# Fitting a nanobody to a bacterial dioxygenase

The target is a bacterial protein of the 2OG-Fe dioxygenase family. Its binding site is a pocket of largely hydrophobic strands, bordered by loops and helices bearing polar and aromatic residues.

Target sequence: MKKTTHTTEPFYLELGQLTRQCVNHLSPSFDRLPNNPYADGSYRIRRYSRFCFLQGHLEHLPTHPFVQDESINHFQGNVVRRYEELEGVVIEDPMFLEMFEHFKHMSGVEYGTHIEVHQLRIFADHQKAEVAPEGIHQDGFDRIGIYVIQRHNIEGGSINVHLSENSPAFISHAFDHGEFVILNDKKFFHSAKAIEPSDGDLGYMDVFVLTANLYH

Starting nanobody: QVQLQESGGGLVQAGGSLRLSCAASGRTDGLDNMGWYRQAPGKERELVATIGTGGRTLYADSVRGRFTIARDNAKNTVYLQMNSLNPEDTAVYYCNAARFGAFGLSSIDYWGQGTQVTVSS

Structure prediction before any mutation:
Amino acid sequence: MKKTTHTTEPFYLELGQLTRQCVNHLSPSFDRLPNNPYADGSYRIRRYSRFCFLQGHLEHLPTHPFVQDESINHFQGNVVRRYEELEGVVIEDPMFLEMFEHFKHMSGVEYGTHIEVHQLRIFADHQKAEVAPEGIHQDGFDRIGIYVIQRHNIEGGSINVHLSENSPAFISHAFDHGEFVILNDKKFFHSAKAIEPSDGDLGYMDVFVLTANLYH
Amino acid sequence: QVQLQESGGGLVQAGGSLRLSCAASGRTDGLDNMGWYRQAPGKERELVATIGTGGRTLYADSVRGRFTIARDNAKNTVYLQMNSLNPEDTAVYYCNAARFGAFGLSSIDYWGQGTQVTVSS
């Protein structure tokens, strides 16, 4: 039985900015992301971890494969994906916890909530790279936070928010270093534009994505 | 829906070559990567090679340098040129096409029926 004090109707989205110190602290580990052995590994590498968000610290939850919620896509036969955990030096960095505090303060995520974290680098070299090849969609989370940590030698990559699968974006923004959005991914649809290298050399975009479902 | 039609499998002697092809039809807009997985008896299905619409490729270490993946976006068709085949390449080869949501937070995979490749020693 879900608690009646938690609804998704009051929260839509919030925008914010990480401090330069936070960006500087979190950026270096993106250079140590491992190879991605799955189909998107040609342009995207990542680490994945799950946490229980507690007052003053994070409890690192056991390793689990990343799988889409069966209720959303159970009959399509998706590939089960197993990624390396976030590095200990990232998890223990105070700046990492501050991202979770923004997630709580701005979107109503409570202590005790399980939060999934994706740490991603998306490459664009010589050709554009799709950030959201499926187009306008929902991933089915009560809250999703997208924190752009850095952009290097790229154009594009706007994050778009839509009222429906068939509506134009009512928010479209190419997030810069430290900018983030937290949105209700059950109320809105989202998409993203491809990234392109600015001058023909390697470009990339580094992102943390936090996801949560309320009422755990 | 997306339908994948494979062709080109068969029996070949070690050191030989085969070329697989796979055509996608149906709702093909928004497909990101197309490629090939393989599954040998008693083993898990593993990625062989994949190529995105922009031409970026990824190969399994076991096939790098021997296999080449290519894509014709106008025909929604992917090709796998397999050279210097050895008996360990014997498997059912499955065409795969994928749609990825933003940041890979969701995905949908489509599969062909599979085509047998058998490499005799």

All structures and effects on binding here are computed, not measured. Numbering runs sequentially along each chain rather than following an antibody scheme.

## Round 1: F103Y/D109T/Y110A

Q: How would binding shift if the binder took on F103Y/D109T/Y110A?

A: It would likely weaken greatly. In the starting CDR3, F103 nestles among target L120, I122, I146 and V207, while D109 forms a salt bridge with target R81. Binder Y110 has no steady partner. The variant cannot be placed reliably, so burying a hydroxyl and losing the charge are only possible explanations.

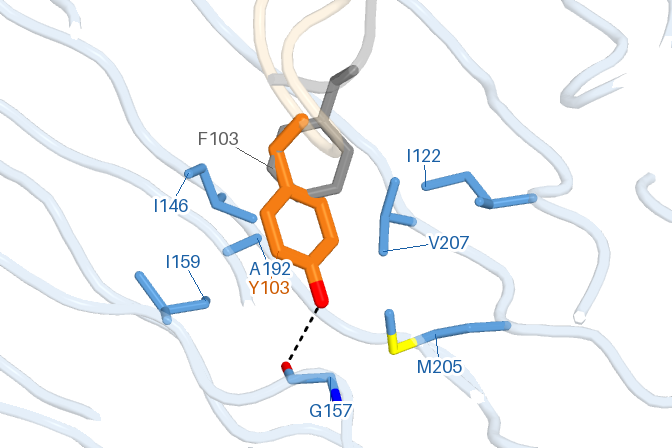
F103Y near target I122, I146 and V207, with the old side chain gray, the new one orange and target residues blue. Throughout, dashed lines are the polar contacts of just the one model drawn; the text counts only contacts that most of the models share.

## Round 2: T57I/F100S/G101F

Q: Does binding survive T57I/F100S/G101F intact?

A: No, it is predicted to weaken, and the binder's placement becomes uncertain. CDR3's F100 originally rests against target A39, D40 and P133, while G101 and CDR2's T57 only graze the target. Removing one ring may cost packing, and adding another next door may crowd the loop.

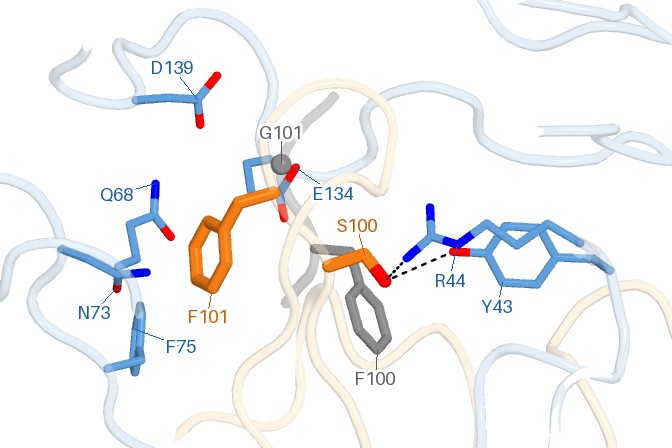
F100S/G101F with target Y43, R44 and E134.

## Round 3: G104Y

Q: Is G104Y likely to harm binding?

A: Yes, likely harmful. This CDR3 glycine's backbone hydrogen-bonds to target R46. Tyrosine instead bonds to target R44 and G135 and leans on H137, but the binder shifts, and its D32 loses target Y43 and P133. The new contacts apparently do not repay the displacement.

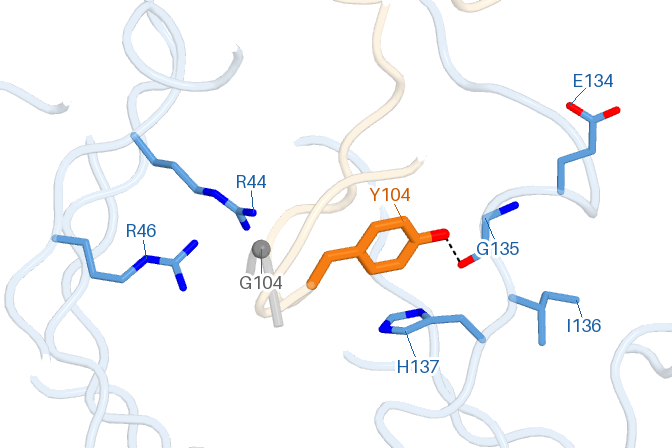
G104Y with target R44, R46, G135 and H137.

## Round 4: G55S/F103W/L105F

Q: Does G55S/F103W/L105F favour binding or disfavour it?

A: The prediction strongly disfavours it. CDR2's G55 is peripheral, but binder F103 and L105 occupy the pocket, the latter against target H118, I144 and V209. Enlarging both may overfill it, though there is no dependable structure to confirm this.

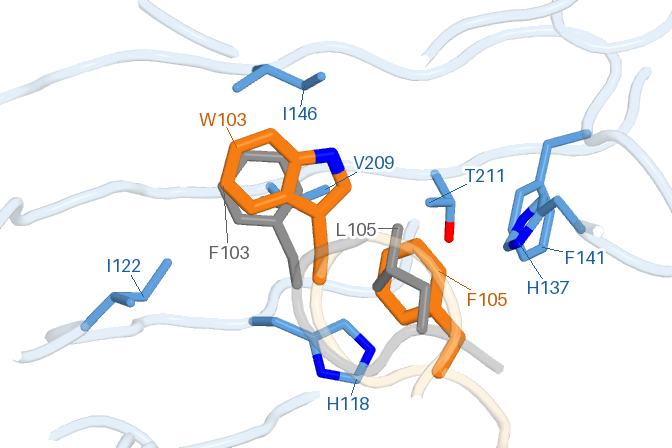
F103W/L105F with target H118, I122, I146 and V209.

## Round 5: R99S

Q: How would binding shift with R99S?

A: It would probably not shift. CDR3's R99 lies against target E134, whereas serine merely brushes target H137. Binder D32 also loses target Y43, so neither lost contact seems essential. The replacement is not kept.

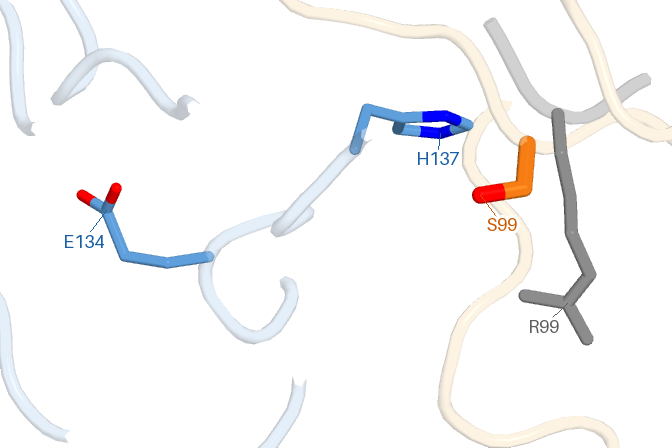
R99S with target E134 and H137.

## Round 6: G104L/S106N/D109F

Q: Does binding survive G104L/S106N/D109F intact?

A: No, predicted binding falls sharply. These CDR3 positions originally make polar contacts: G104 with target R46, S106 with target D139, and D109 with target N78, V79 and R81. Phenylalanine cannot supply a salt bridge, but with no clear arrangement emerging, the blame cannot be assigned.

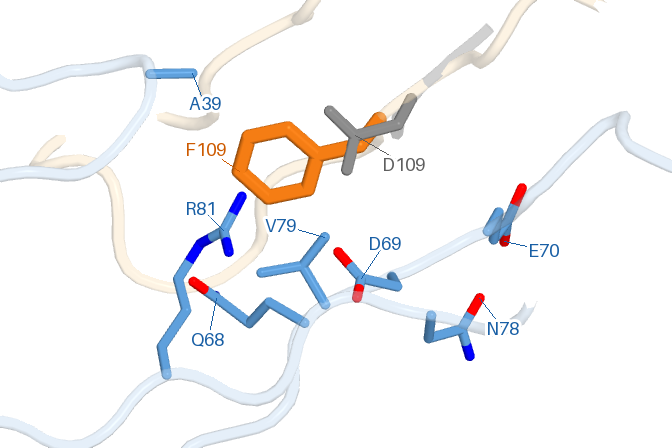
D109F with target N78, V79 and R81.

## Round 7: F100N/F103V/S107N

Q: Is F100N/F103V/S107N likely to be harmful?

A: Yes, likely very harmful. CDR3 gives up the ring beside target A39, the ring in the pocket and the serine that bonds to target R81. Lost hydrophobic packing is a plausible cause, although the new contacts are too uncertain to interpret.

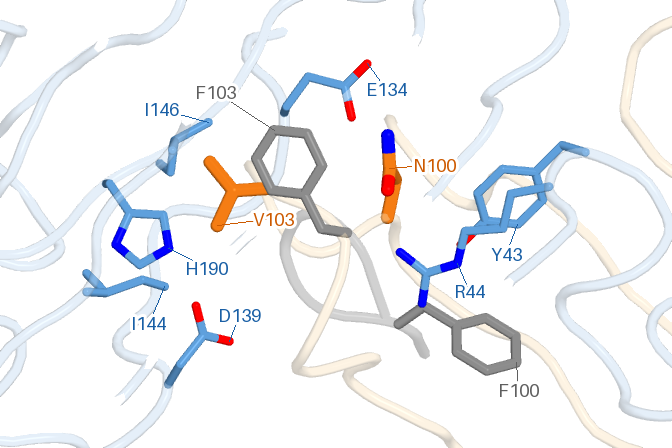
F100N/F103V with target Y43, E134, I144 and I146.

## Round 8: G101S

Q: Does G101S favour binding or disfavour it?

A: It disfavours modelled binding. Binder G101 only skims target R44, E134, H137 and their neighbours, yet serine leaves the complex without a reliable arrangement. Perhaps CDR3 needs glycine's small size or backbone freedom here. The starting nanobody remains the best design so far.

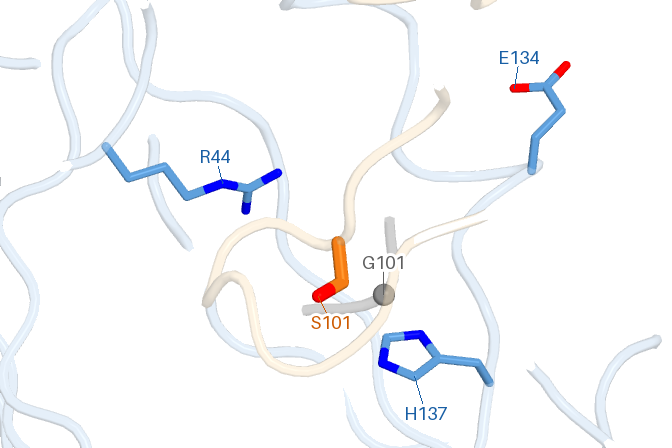
G101S with target R44, E134 and H137.

## Round 9: D29F/A102F/I108T

Q: How would binding shift if the binder took on D29F/A102F/I108T?

A: It would probably strengthen. CDR3's A102 offers a backbone hydrogen bond to target H137; phenylalanine trades this for packing against target I144, I146, H190, S191 and A192. Binder positions 29 and 108 make little or no contact before or after, so filling the pocket is the likeliest explanation, though it is not tested alone. All three replacements carry forward.

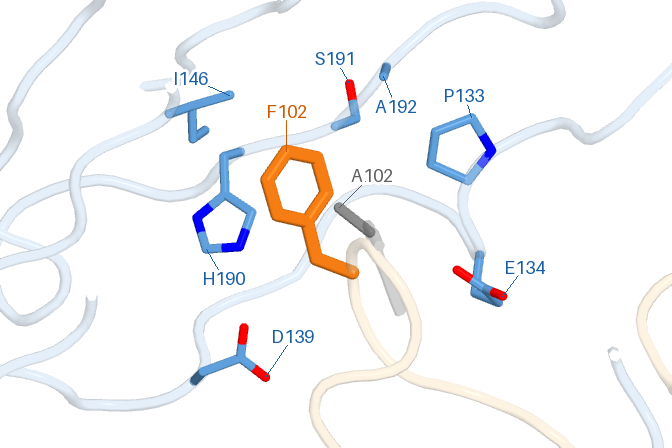
A102F with target I146, H190, S191 and A192.

## Round 10: G52S

Q: Does binding survive G52S intact?

A: Yes, and it is predicted to improve. CDR2's G52 scarcely reaches target S42 and Y43, while serine settles against Y43, perhaps closing a small gap. Nearby, binder R56 moves its hydrogen bonds from target S42 to the backbone of target Q127 and K128. G52S joins the best design so far.

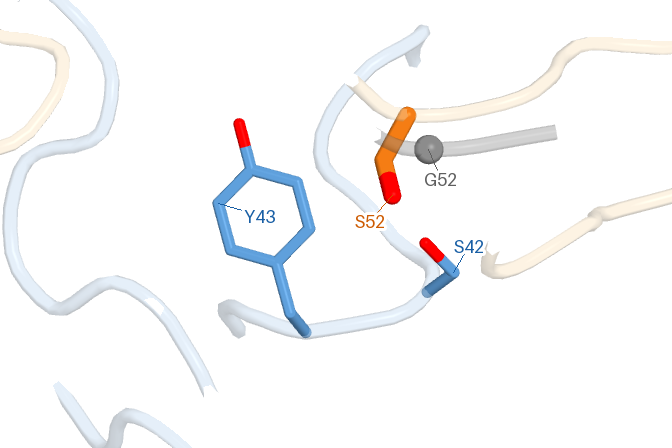
G52S with target S42 and Y43.

## Round 11: N33T/F102Y/S107A

Q: Is N33T/F102Y/S107A likely to be harmful?

A: No, likely beneficial. Binder Y102 keeps much of phenylalanine's packing and adds hydrogen bonds to target H137, through its own backbone, and to the backbone of target S191. In CDR1, T33 exchanges a hydrogen bond with target Y43 for packing against A39 and Y43. Binder A107 loses serine's bond to target R81, but its backbone bonds to target N78. A polar partner may make the tyrosine hydroxyl welcome, though the gain belongs to the set, which is kept.

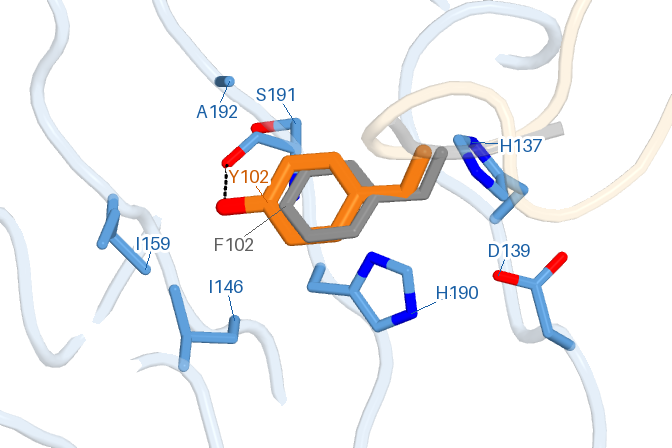
F102Y with target H137, I146, H190 and S191.

## Round 12: G101S

Q: Does G101S favour binding or disfavour it in this new setting?

A: The prediction again disfavours it. Where binder G101 only brushes target H137 and D139, serine hydrogen-bonds to D139. The contacts do not explain the loss; loop strain is one possibility. Glycine stays.

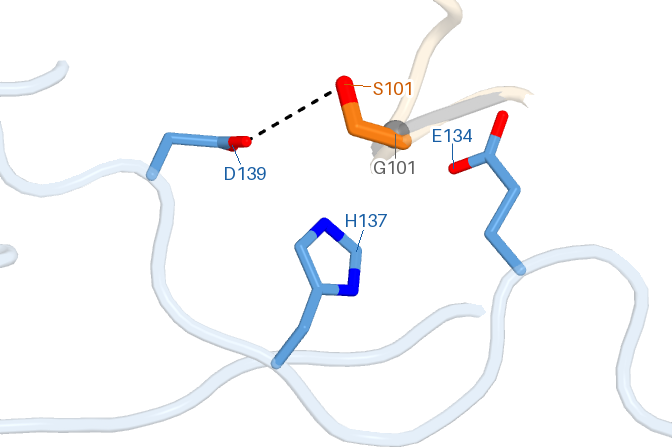
G101S with target E134, H137 and D139.

## Round 13: L58N/G101S/Y102F

Q: How would binding shift with L58N/G101S/Y102F?

A: It would likely weaken greatly. CDR2's L58 covers target P37, G41 and S42, whereas asparagine hardly reaches S42. Binder F102 remains in the pocket without the bonds to target H137 and S191, and S101 makes only glancing contact. These losses may compound the cost of G101S, and the set is dropped.

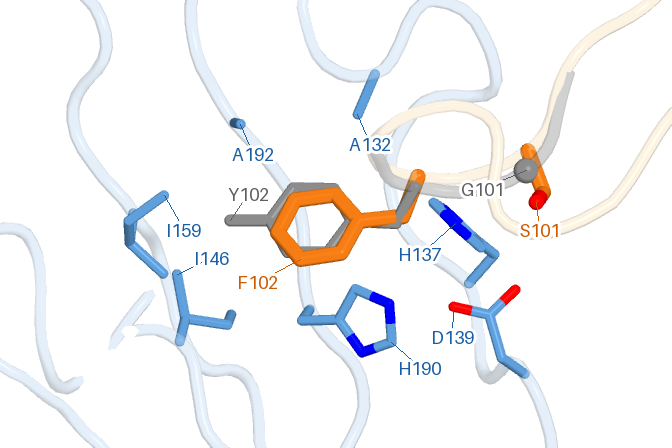
G101S/Y102F with target H137, D139, I146 and H190.

## Round 14: L58N/Y102F/D109E

Q: Does binding survive L58N/Y102F/D109E intact?

A: No, it is expected to be far weaker. Binder E109 retains the salt bridge to target R81 but loses the hydrogen bonds to N78 and V79, suggesting that length matters alongside charge. Binder N58 loses target P37, and F102 lacks the bond to target S191. L58N/Y102F also appears in the previous round, so glutamate cannot take sole blame. None is kept.

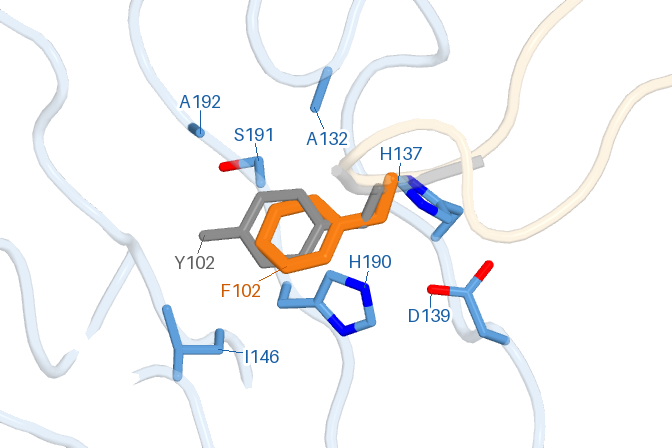
Y102F with target H137, H190, S191 and A192.

## Round 15: T57S/G101S/L105P

Q: Is T57S/G101S/L105P likely to be harmful?

A: Yes, likely very harmful. Binder P105 keeps target H118 but trades V209 for F66 and F141, while S101 bonds to target R44, H137 and D139. Binder S57 has no steady contact. Elsewhere, binder Y102 loses its bond to target H137, and R56 its packing against target S42 and Y43. Proline and serine may together distort CDR3, and the set is dropped.

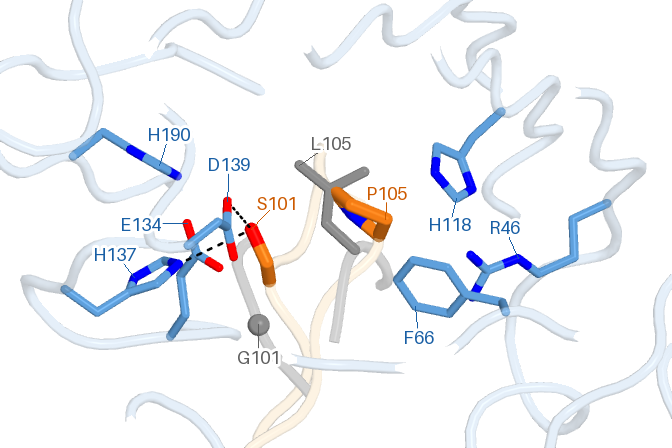
G101S/L105P with target F66, H118, H137 and D139.

## The final design

The overall best comes from round 11 and carries D29F/N33T/G52S/A102Y/S107A/I108T. It is predicted to bind far better than the start, with a confidently modelled interface.

Final sequence: QVQLQESGGGLVQAGGSLRLSCAASGRTFGLDTMGWYRQAPGKERELVATISTGGRTLYADSVRGRFTIARDNAKNTVYLQMNSLNPEDTAVYYCNAARFGYFGLSATDYWGQGTQVTVSS

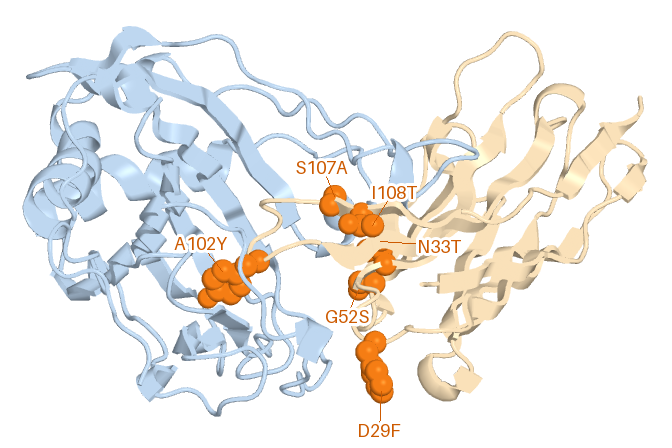
The final complex, with the target pale blue, the binder pale orange and side chains that differ from the start as orange spheres.

## What this target wants

The predictions favour a CDR3 that fills the pocket: tyrosine at 102 beside target H190 and S191, phenylalanine at 103 among the aliphatic side chains, and leucine at 105 against target H118 and V209. At the rim, they favour binder F100 near target A39 and a short acid, D109, facing target R81. Around target P37 to Y43, serine at binder 52 helps on its own, while T33 and L58 are supported only in combinations. Binder position 99 tolerates serine.

The clearest replacements to avoid are at binder G101 and G104, where the side chains tested alone lower predicted binding even when they add hydrogen bonds. Combinations that alter binder F100, F103, L105 or D109 also fare poorly, though their individual costs remain unknown.